Student: The target is DASH complex subunit dad3 from Schizosaccharomyces pombe.

Target sequence: MSLEEKRALQNQILAEYANLASNLETLVKVLQDMVYNPSNNILDSLRDLEKEVGLVYTLYKASVWAILADLENNQEGKSGMFQDES

Starting minibinder: LEERLRSLRRKFALAARLIDESIGSFDRLIDMQKSGGIGSPRAINPLEEGRDRLKRVKVASEATHREGVAQMKALIRAARAARGLPPSPLDAE

Structure prediction before any mutation:
Amino acid sequence: MSLEEKRALQNQILAEYANLASNLETLVKVLQDMVYNPSNNILDSLRDLEKEVGLVYTLYKASVWAILADLENNQEGKSGMFQDES
Amino acid sequence: LEERLRSLRRKFALAARLIDESIGSFDRLIDMQKSGGIGSPRAINPLEEGRDRLKRVKVASEATHREGVAQMKALIRAARAARGLPPSPLDAE
């Protein structure tokens, strides 16, 4: 793969990550809105859903760092690892 | 109560759409990672784990939606019965 092809692929991956981040953030806000207005008896289930989406978002962030690190390290022969995020 | 049921349905429909779109994004990222040889295989692939969790979120969200609708319909039915009214058309949803 040429340098230009690698850069194009990296840009495509970053664009898709931005789209996924926006969708997950919006999903969290929808779930939080439902928790804030808890006039039904499904509050515990909604809290569990919000927690699970939070874990999905954490895994998404971990994958961004891993992929970007691997792209840099494959060019330099160095292994990339997860970075701590909150 | 009927407006609250409509609001609940709308919010879960939006959540369902966002979940489906996000699963699609995860699938596309996984495909790009594998076809591009990016992100050396690991014991746990965060993209695959995240997508698999989100698929479980989809199932749980559908179940929570059904429970929420059933509870709202029961409340609407009880409130109408207390006033001597016939069952709401919304019970058919």
């Amino acid at each position: 793969m040429s340098l230009e092809e690698k850069r194009a692929l990296q840009n495509q991956i970053l664009a898709e990550y931005a789209n996924l981040a926006s969708n997950l953030e919006t999903l969290v806000k929808v779930l939080q809105d439902m928790v804030y207005n808890p006039s039904n008896n499904i509050l515990d289930s909604l809290r569990d859903l919000e927690k699970e989406v939070g874990l999905v978002y954490t895994l998404y962030k971990a994958s961004v760092w891993a992929i970007l690190a691997d792209l840099e390290n494959n060019q330099e022969g160095k292994s990339g690892m997860f970075q701590d995020e909150s | 109560l009927e407006e609250r049921l409509r609001s609940l349905r709308r919010k879960f429909a939006l959540a369902a759409r966002l979940i489906d779109e996000s699963i699609g994004s995860f699938d596309r990222l996984i495909d790009m990672q594998k076809s591009g040889g990016i992100g050396s295989p690991r014991a746990i692939n965060p993209l695959e784990e995240g997508r698999d969790r989100l698929k479980r979120v989809k199932v749980a969200s559908e179940a929570t939606h059904r429970e929420g609708v059933a509870q709202m319909k029961a409340l609407i039915r009880a409130a109408r019965a207390a006033r001597g009214l016939p069952p709401s058309p919304l019970d058919a949803e």

Tutor: Every structure and every effect on binding here is a computed prediction, presumably a reasonable guess, but not a measurement.

Student: In the first trial, would mutating the binder's arginine 4 to histidine and glutamate 67 to tyrosine leave it binding any differently?

Tutor: Yes, more weakly, according to the prediction. Tyr67, in the binder's second helix, rests on target Ile42 just as glutamate does, and His4 only grazes the target. Meanwhile, binder Pro46 and Leu47 lose their packing against target Ser63. The starting design remains the baseline.

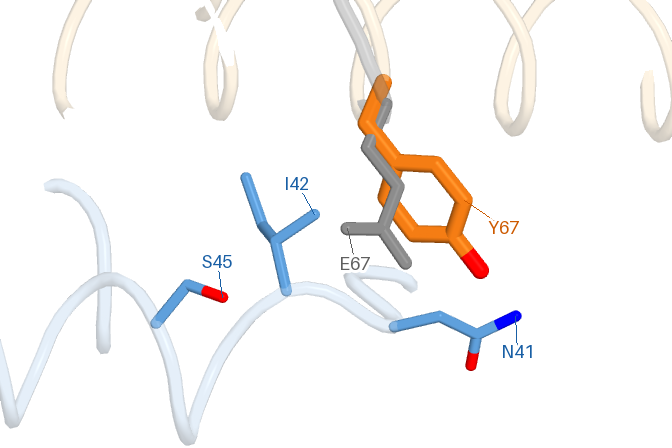
Glutamate 67 to tyrosine, with the old side chain gray, the new one orange, and target Asn41, Ile42 and Ser45 blue. These views use one predicted model apiece and draw its polar contacts as dashes; the description keeps to bonds found in a majority of the models.

Student: Will serine 61 to alanine, with aspartate 91 to glutamate, let the binder engage the target more strongly?

Tutor: No, it is predicted to bind about as strongly, so neither is kept. Either residue at 61 packs against target Leu49, suggesting that the hydroxyl is dispensable. Loop position 91 makes no lasting contact.

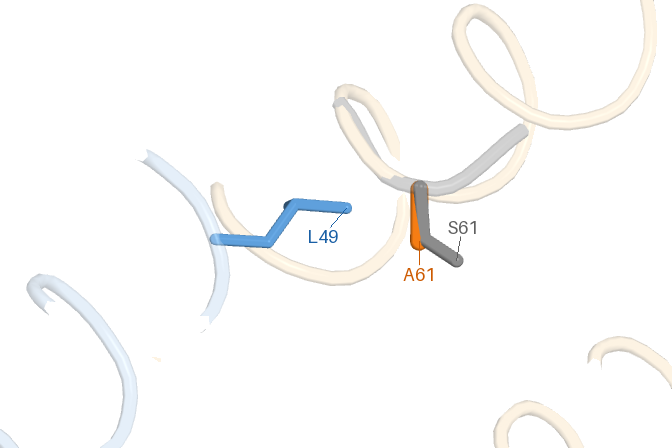
Serine 61 to alanine, beside target Leu49.

Student: Pick the word for binding after serine 22 to tyrosine and isoleucine 38 to glutamate: stronger or weaker?

Tutor: Weaker, by a large predicted margin, and the binder has no reliable placement. Its Ser22 lies close to target Leu20, Asn23 and Leu24, where a ring may not fit. Its Ile38 meets target Leu9, Ile67 and Leu71, greasy company for a charge. Either mutation could be responsible.

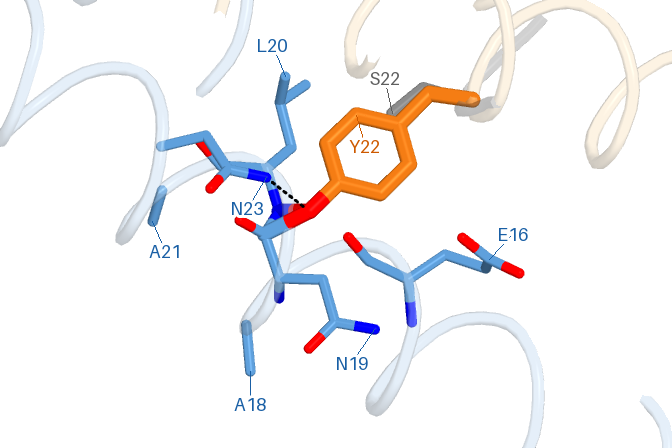
Serine 22 to tyrosine, with the old binder overlaid on the new pose, near target Asn19, Leu20 and Asn23.

Student: True or false: isoleucine 38 to phenylalanine, threonine 64 to phenylalanine and glutamine 71 to asparagine together weaken binding.

Tutor: True, predicted binding becomes far weaker. Both rings keep their predecessors' partners, and Asn71 still hydrogen-bonds to target Asn41. However, hydrogen bonds from binder Ser25 to target Asn19 and from binder Gly39 to target Asp70 disappear. Perhaps the extra bulk disturbs the wider fit.

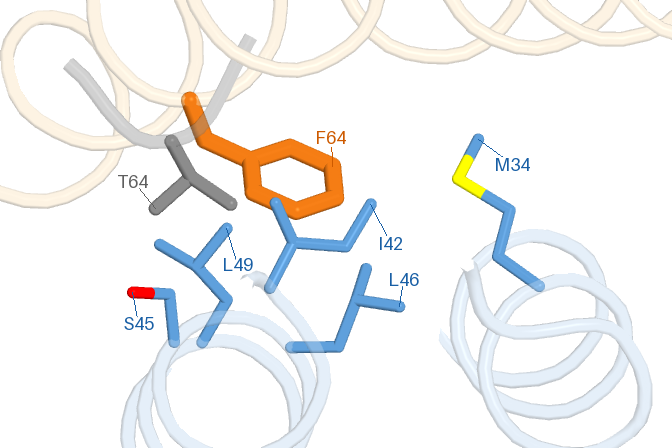
Threonine 64 to phenylalanine, among target Ile42, Ser45, Leu46 and Leu49.

Student: Would aspartate 27 to glutamate and methionine 72 to lysine make any difference?

Tutor: Yes, the design is expected to bind slightly more strongly, and it becomes the baseline. Met72 has no stable partner, whereas the amino group of Lys72 can donate hydrogen bonds, and the residue forms one with Ser39 in a target loop. Position 27 stays out of contact, making lysine the likelier contributor, though this trial cannot separate them.

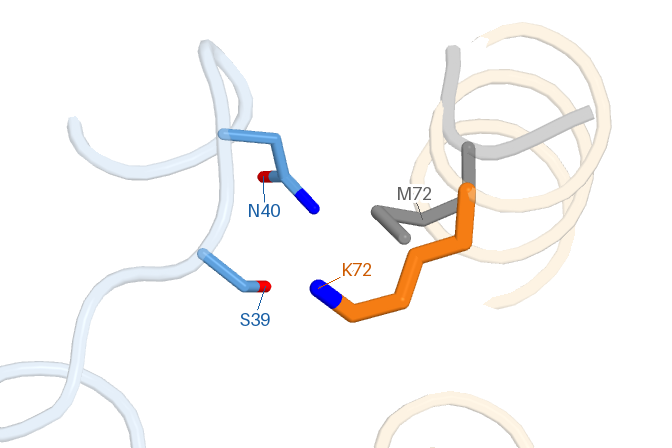
Methionine 72 to lysine, near target Ser39 and Asn40.

Student: Will glycine 24 to alanine strengthen the interaction?

Tutor: No, modelled binding is about the same, and glycine stays. Alanine generally favors helices, but neither residue engages the target from this spot in the first helix.

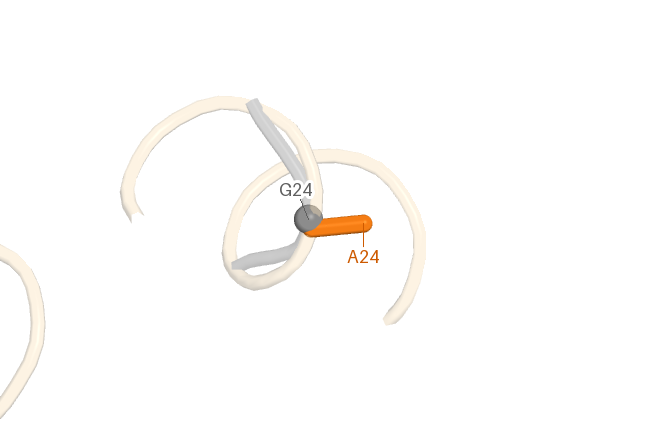
Glycine 24 to alanine, with no target residue near enough to draw.

Student: Stronger or weaker with glycine 50 to valine?

Tutor: Weaker, the prediction says. Gly50, in the second helix, brushes target Val56 and Leu59. With valine, the binder sits differently, and this position skims target Tyr17, Leu20 and Leu49 instead. The original arrangement may lack room for a branched side chain.

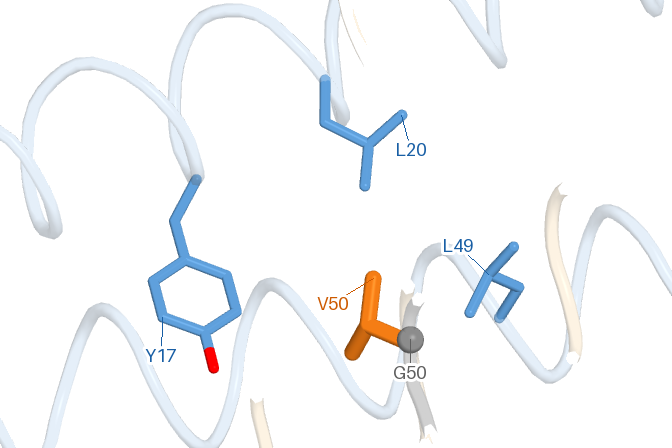
Glycine 50 to valine, with the old binder overlaid on the new pose, near target Tyr17, Leu20 and Leu49.

Student: True or false: phenylalanine 12 to leucine, threonine 64 to histidine and glycine 68 to phenylalanine make a weaker binder.

Tutor: True, its computed binding weakens. Leu12 keeps target Met34, and Phe68 settles against target Ile42. His64 hydrogen-bonds to target Ser45 but gives up threonine's packing on Ile42 and Leu49. Farther along, binder Arg53 and Leu54 leave target Val56, so local gains may come at the expense of the helix's overall fit.

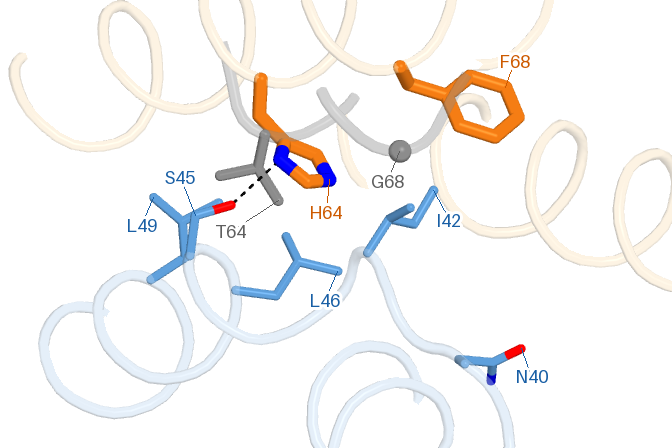
Threonine 64 to histidine and glycine 68 to phenylalanine, near target Ile42, Ser45, Leu46 and Leu49.

Student: Would lysine 72 to methionine, with isoleucine 76 to valine, bind any differently from the baseline?

Tutor: Yes, more weakly in the prediction. The hydrogen bond to target Ser39 goes, while position 76 has no firm contact either way. That strengthens the case for Lys72, which stays, although an indirect effect of valine remains possible.

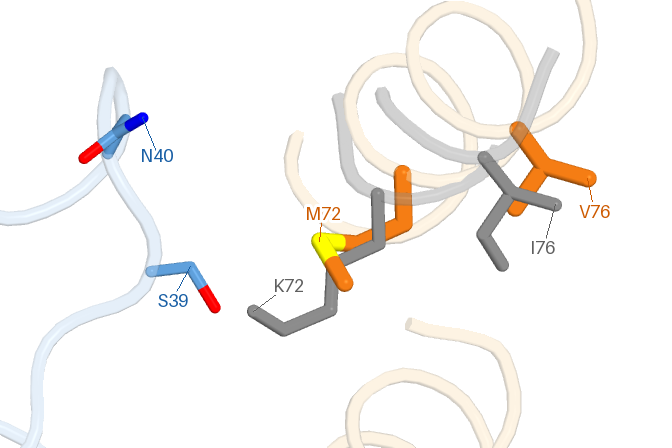
Lysine 72 to methionine and isoleucine 76 to valine, with target Ser39 and Asn40.

Student: Will leucine 18 to histidine, glutamate 21 to tyrosine and methionine 32 to glutamine give a stronger hold?

Tutor: No, a far weaker one is predicted, with no trustworthy docked arrangement. In the baseline, Leu18 lies against target Asn23, Thr26 and Leu27, and Met32 against target Leu9, Gln12, Ile13 and Glu16. More polar replacements plausibly spoil this packing, though Tyr21 could also contribute.

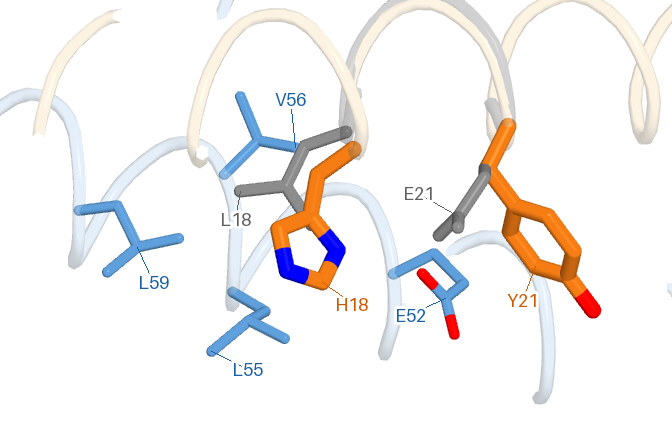
Leucine 18 to histidine and glutamate 21 to tyrosine, with the old binder overlaid on the new pose, near target Glu52, Leu55, Val56 and Leu59.

Student: Which word fits leucine 18 to serine, leucine 29 to histidine and methionine 32 to leucine: stronger or weaker?

Tutor: Weaker, and greatly so, as modelled. Again the binder's placement is uncertain. Its Leu29 normally nestles against target Ile13, Glu16 and Tyr17. Losing both Leu18 and Leu29 probably erodes the first helix's nonpolar face, but no single mutation can be blamed.

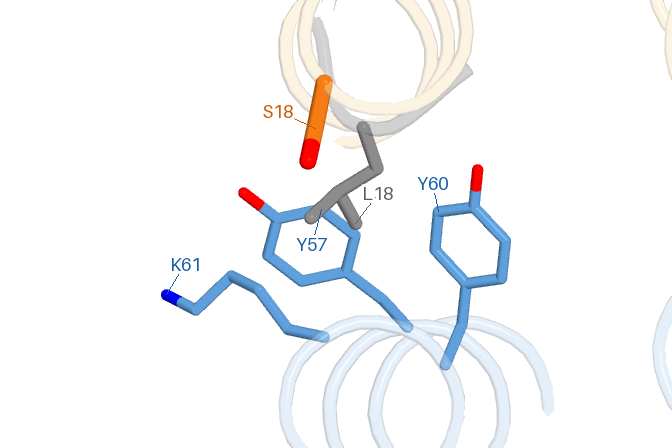
Leucine 18 to serine, with the old binder overlaid on the new pose, near target Tyr57, Tyr60 and Lys61.

Student: True or false: glycine 50 to phenylalanine weakens binding.

Tutor: Probably true, though the prediction leaves some doubt. The ring reaches target Val56, Leu59, Tyr60 and Ser63, but binder Pro46 loses target Ser63, and binder Leu29 trades target Tyr17 for Tyr60. As with valine, filling this space seems to disturb existing packing. Glycine stays.

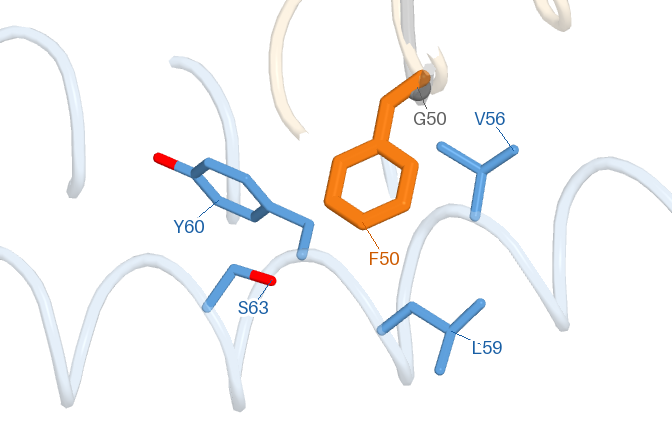
Glycine 50 to phenylalanine, among target Val56, Leu59, Tyr60 and Ser63.

Student: Would valine 57 to lysine change how the binder holds the target?

Tutor: Yes, it is predicted to bind more strongly, and this becomes the baseline. Valine, in the second helix, simply leans on target Glu52. Lysine keeps that contact, lies along target Leu49 and forms a salt bridge with target Asp48. A long hydrocarbon stem with a positive tip appears to suit this partly acidic patch.

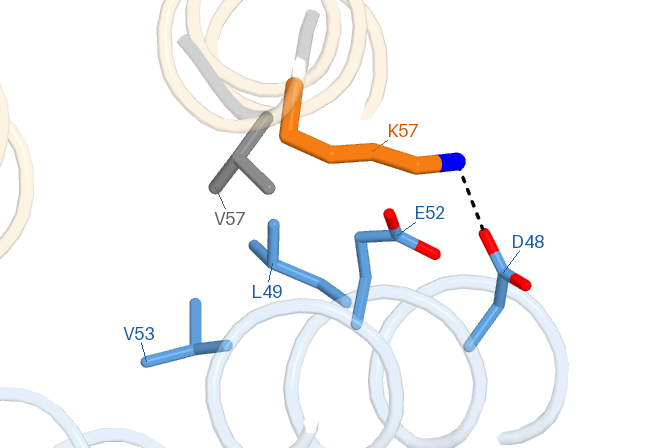
Valine 57 to lysine, near target Asp48, Leu49, Glu52 and Val53.

Student: Will isoleucine 38 to threonine let the binder engage more strongly?

Tutor: No, expect slightly weaker binding. In this baseline, Ile38 reaches from the binder's loop to target Leu9, Gln10 and Ile13. The smaller, more polar threonine only grazes Ile13, suggesting that nonpolar reach matters here.

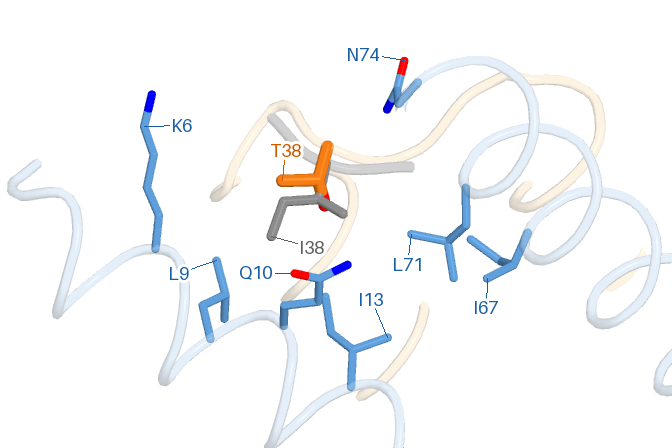
Isoleucine 38 to threonine, near target Leu9, Gln10, Ile13 and Ile67.

Student: Stronger or weaker after arginine 4 to glutamine, alanine 15 to isoleucine and lysine 57 to valine?

Tutor: Stronger, by prediction, and all three enter the baseline. Ala15 scarcely reaches target Leu27 and Val30, whereas Ile15 packs against these hydrophobic side chains. Gln4 has no steady partner, and Val57 surrenders the salt bridge to target Asp48. Better packing at 15 may outweigh that loss, but the mutations are not separated, so this does not show that valine beats lysine at 57.

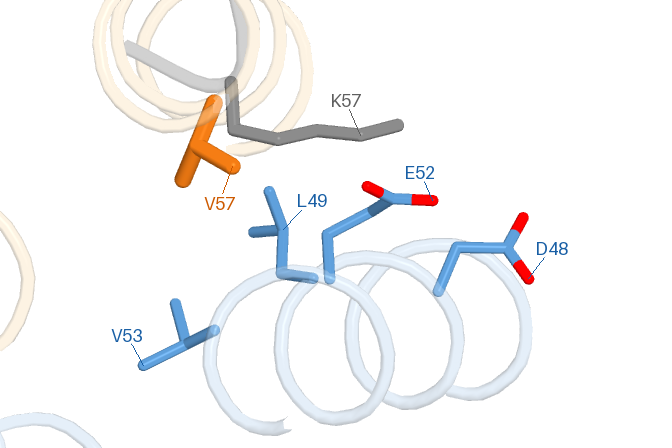
Lysine 57 to valine, near target Asp48, Leu49, Glu52 and Val53.

Student: True or false: serine 40 to asparagine, arginine 53 to tryptophan and glutamine 71 to histidine make a weaker binder.

Tutor: False; its predicted binding barely shifts, and the baseline stands. Asn40 still hydrogen-bonds to target Asp70, and His71 still rests on target Asn41. Trp53 exchanges a salt bridge with target Glu52 for packing on target Leu55 and Val56, possibly an even trade.

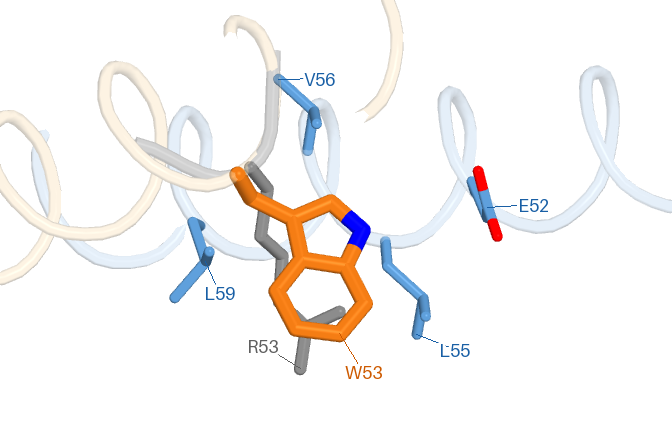
Arginine 53 to tryptophan, beside target Glu52, Leu55, Val56 and Leu59.

Student: Would leucine 29 to lysine and valine 57 to arginine alter binding?

Tutor: Yes, it is computed to be far weaker. Lys29 hydrogen-bonds to the backbone of target Glu16 but loses target Ile13, and binder Ser25 loses its hydrogen bonds to target Glu16 and Asn19. Arg57 touches target Leu49 and Glu52 without lysine's salt bridge. Since position 57 can accept a positive charge, Lys29 is the likelier culprit.

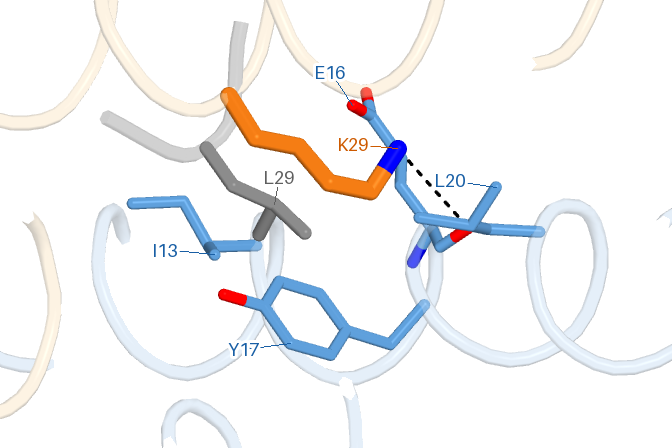
Leucine 29 to lysine, among target Ile13, Glu16, Tyr17 and Leu20.

Student: Will glycine 39 to methionine tighten the binder's hold?

Tutor: No, the predicted hold is weaker. Gly39 lightly brushes target Ile67 and Asp70, while methionine finds no lasting partner, and its neighbor Ile38 loses target Leu9. The loop may need glycine's backbone freedom, though the contacts alone cannot establish that.

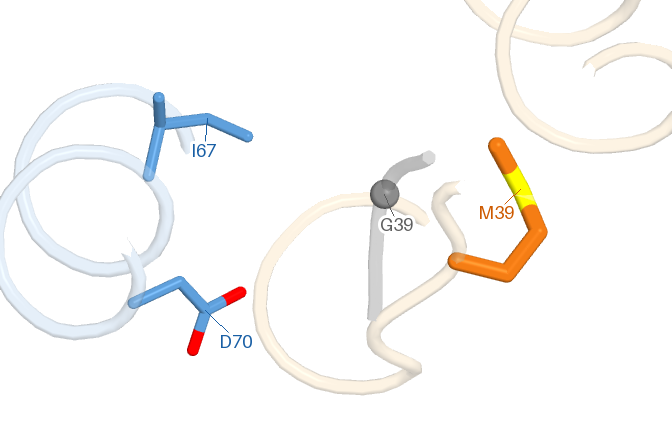
Glycine 39 to methionine, near target Ile67 and Asp70.

Student: Which design comes out best overall?

Tutor: The one carrying arginine 4 to glutamine, alanine 15 to isoleucine, aspartate 27 to glutamate and methionine 72 to lysine. It is predicted to bind far better than the start, with a confidently modelled interface.

Its sequence: LEEQLRSLRRKFALIARLIDESIGSFERLIDMQKSGGIGSPRAINPLEEGRDRLKRVKVASEATHREGVAQKKALIRAARAARGLPPSPLDAE

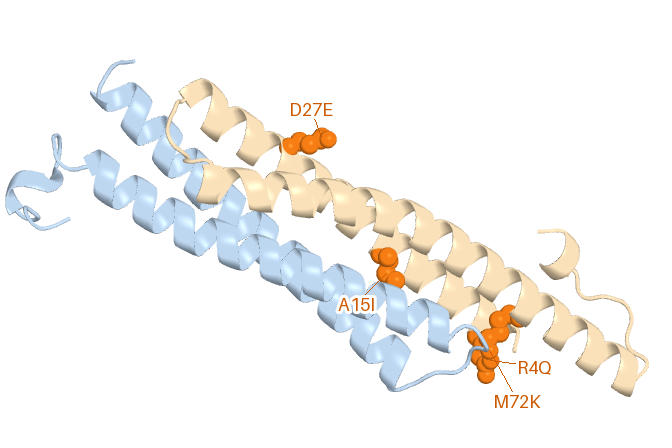
The whole final complex, with the target pale blue, the binder pale orange, and side chains that differ from the start as orange spheres.

Student: So what does this target want from a binder?

Tutor: The predictions favor a long, mostly nonpolar face along the first helix. Binder Phe12, Ile15, Leu18, Ile19, Phe26, Leu29 and Met32 cover the target's helical stretch from Leu9 to Met34, and binder Ile38 extends that packing from the loop. On the second helix, Ala43, Pro46 and Leu47 gather around target Ser63, while the modestly sized Thr64 meets target Ile42, Ser45 and Leu49.

They also favor polar side chains with partners in reach: binder Ser25 and Arg28 at target Glu16, Gln33 at target Tyr17, Ser40 at target Asp70, and probably Lys72 at target Ser39. Lysine at binder position 57 helps as a single mutation, although the best design has valine, and positions 53 and 61 appear tolerant.

They argue against enlarging the binder's Gly39 or Gly50 and against making its position 38 polar. With less certainty, because those mutations come in groups, they disfavor polar residues at binder positions 18 and 29 and rings at 22 and 64. Added bulk looks most promising where it reaches a nearby hydrophobic patch while leaving the overall fit intact.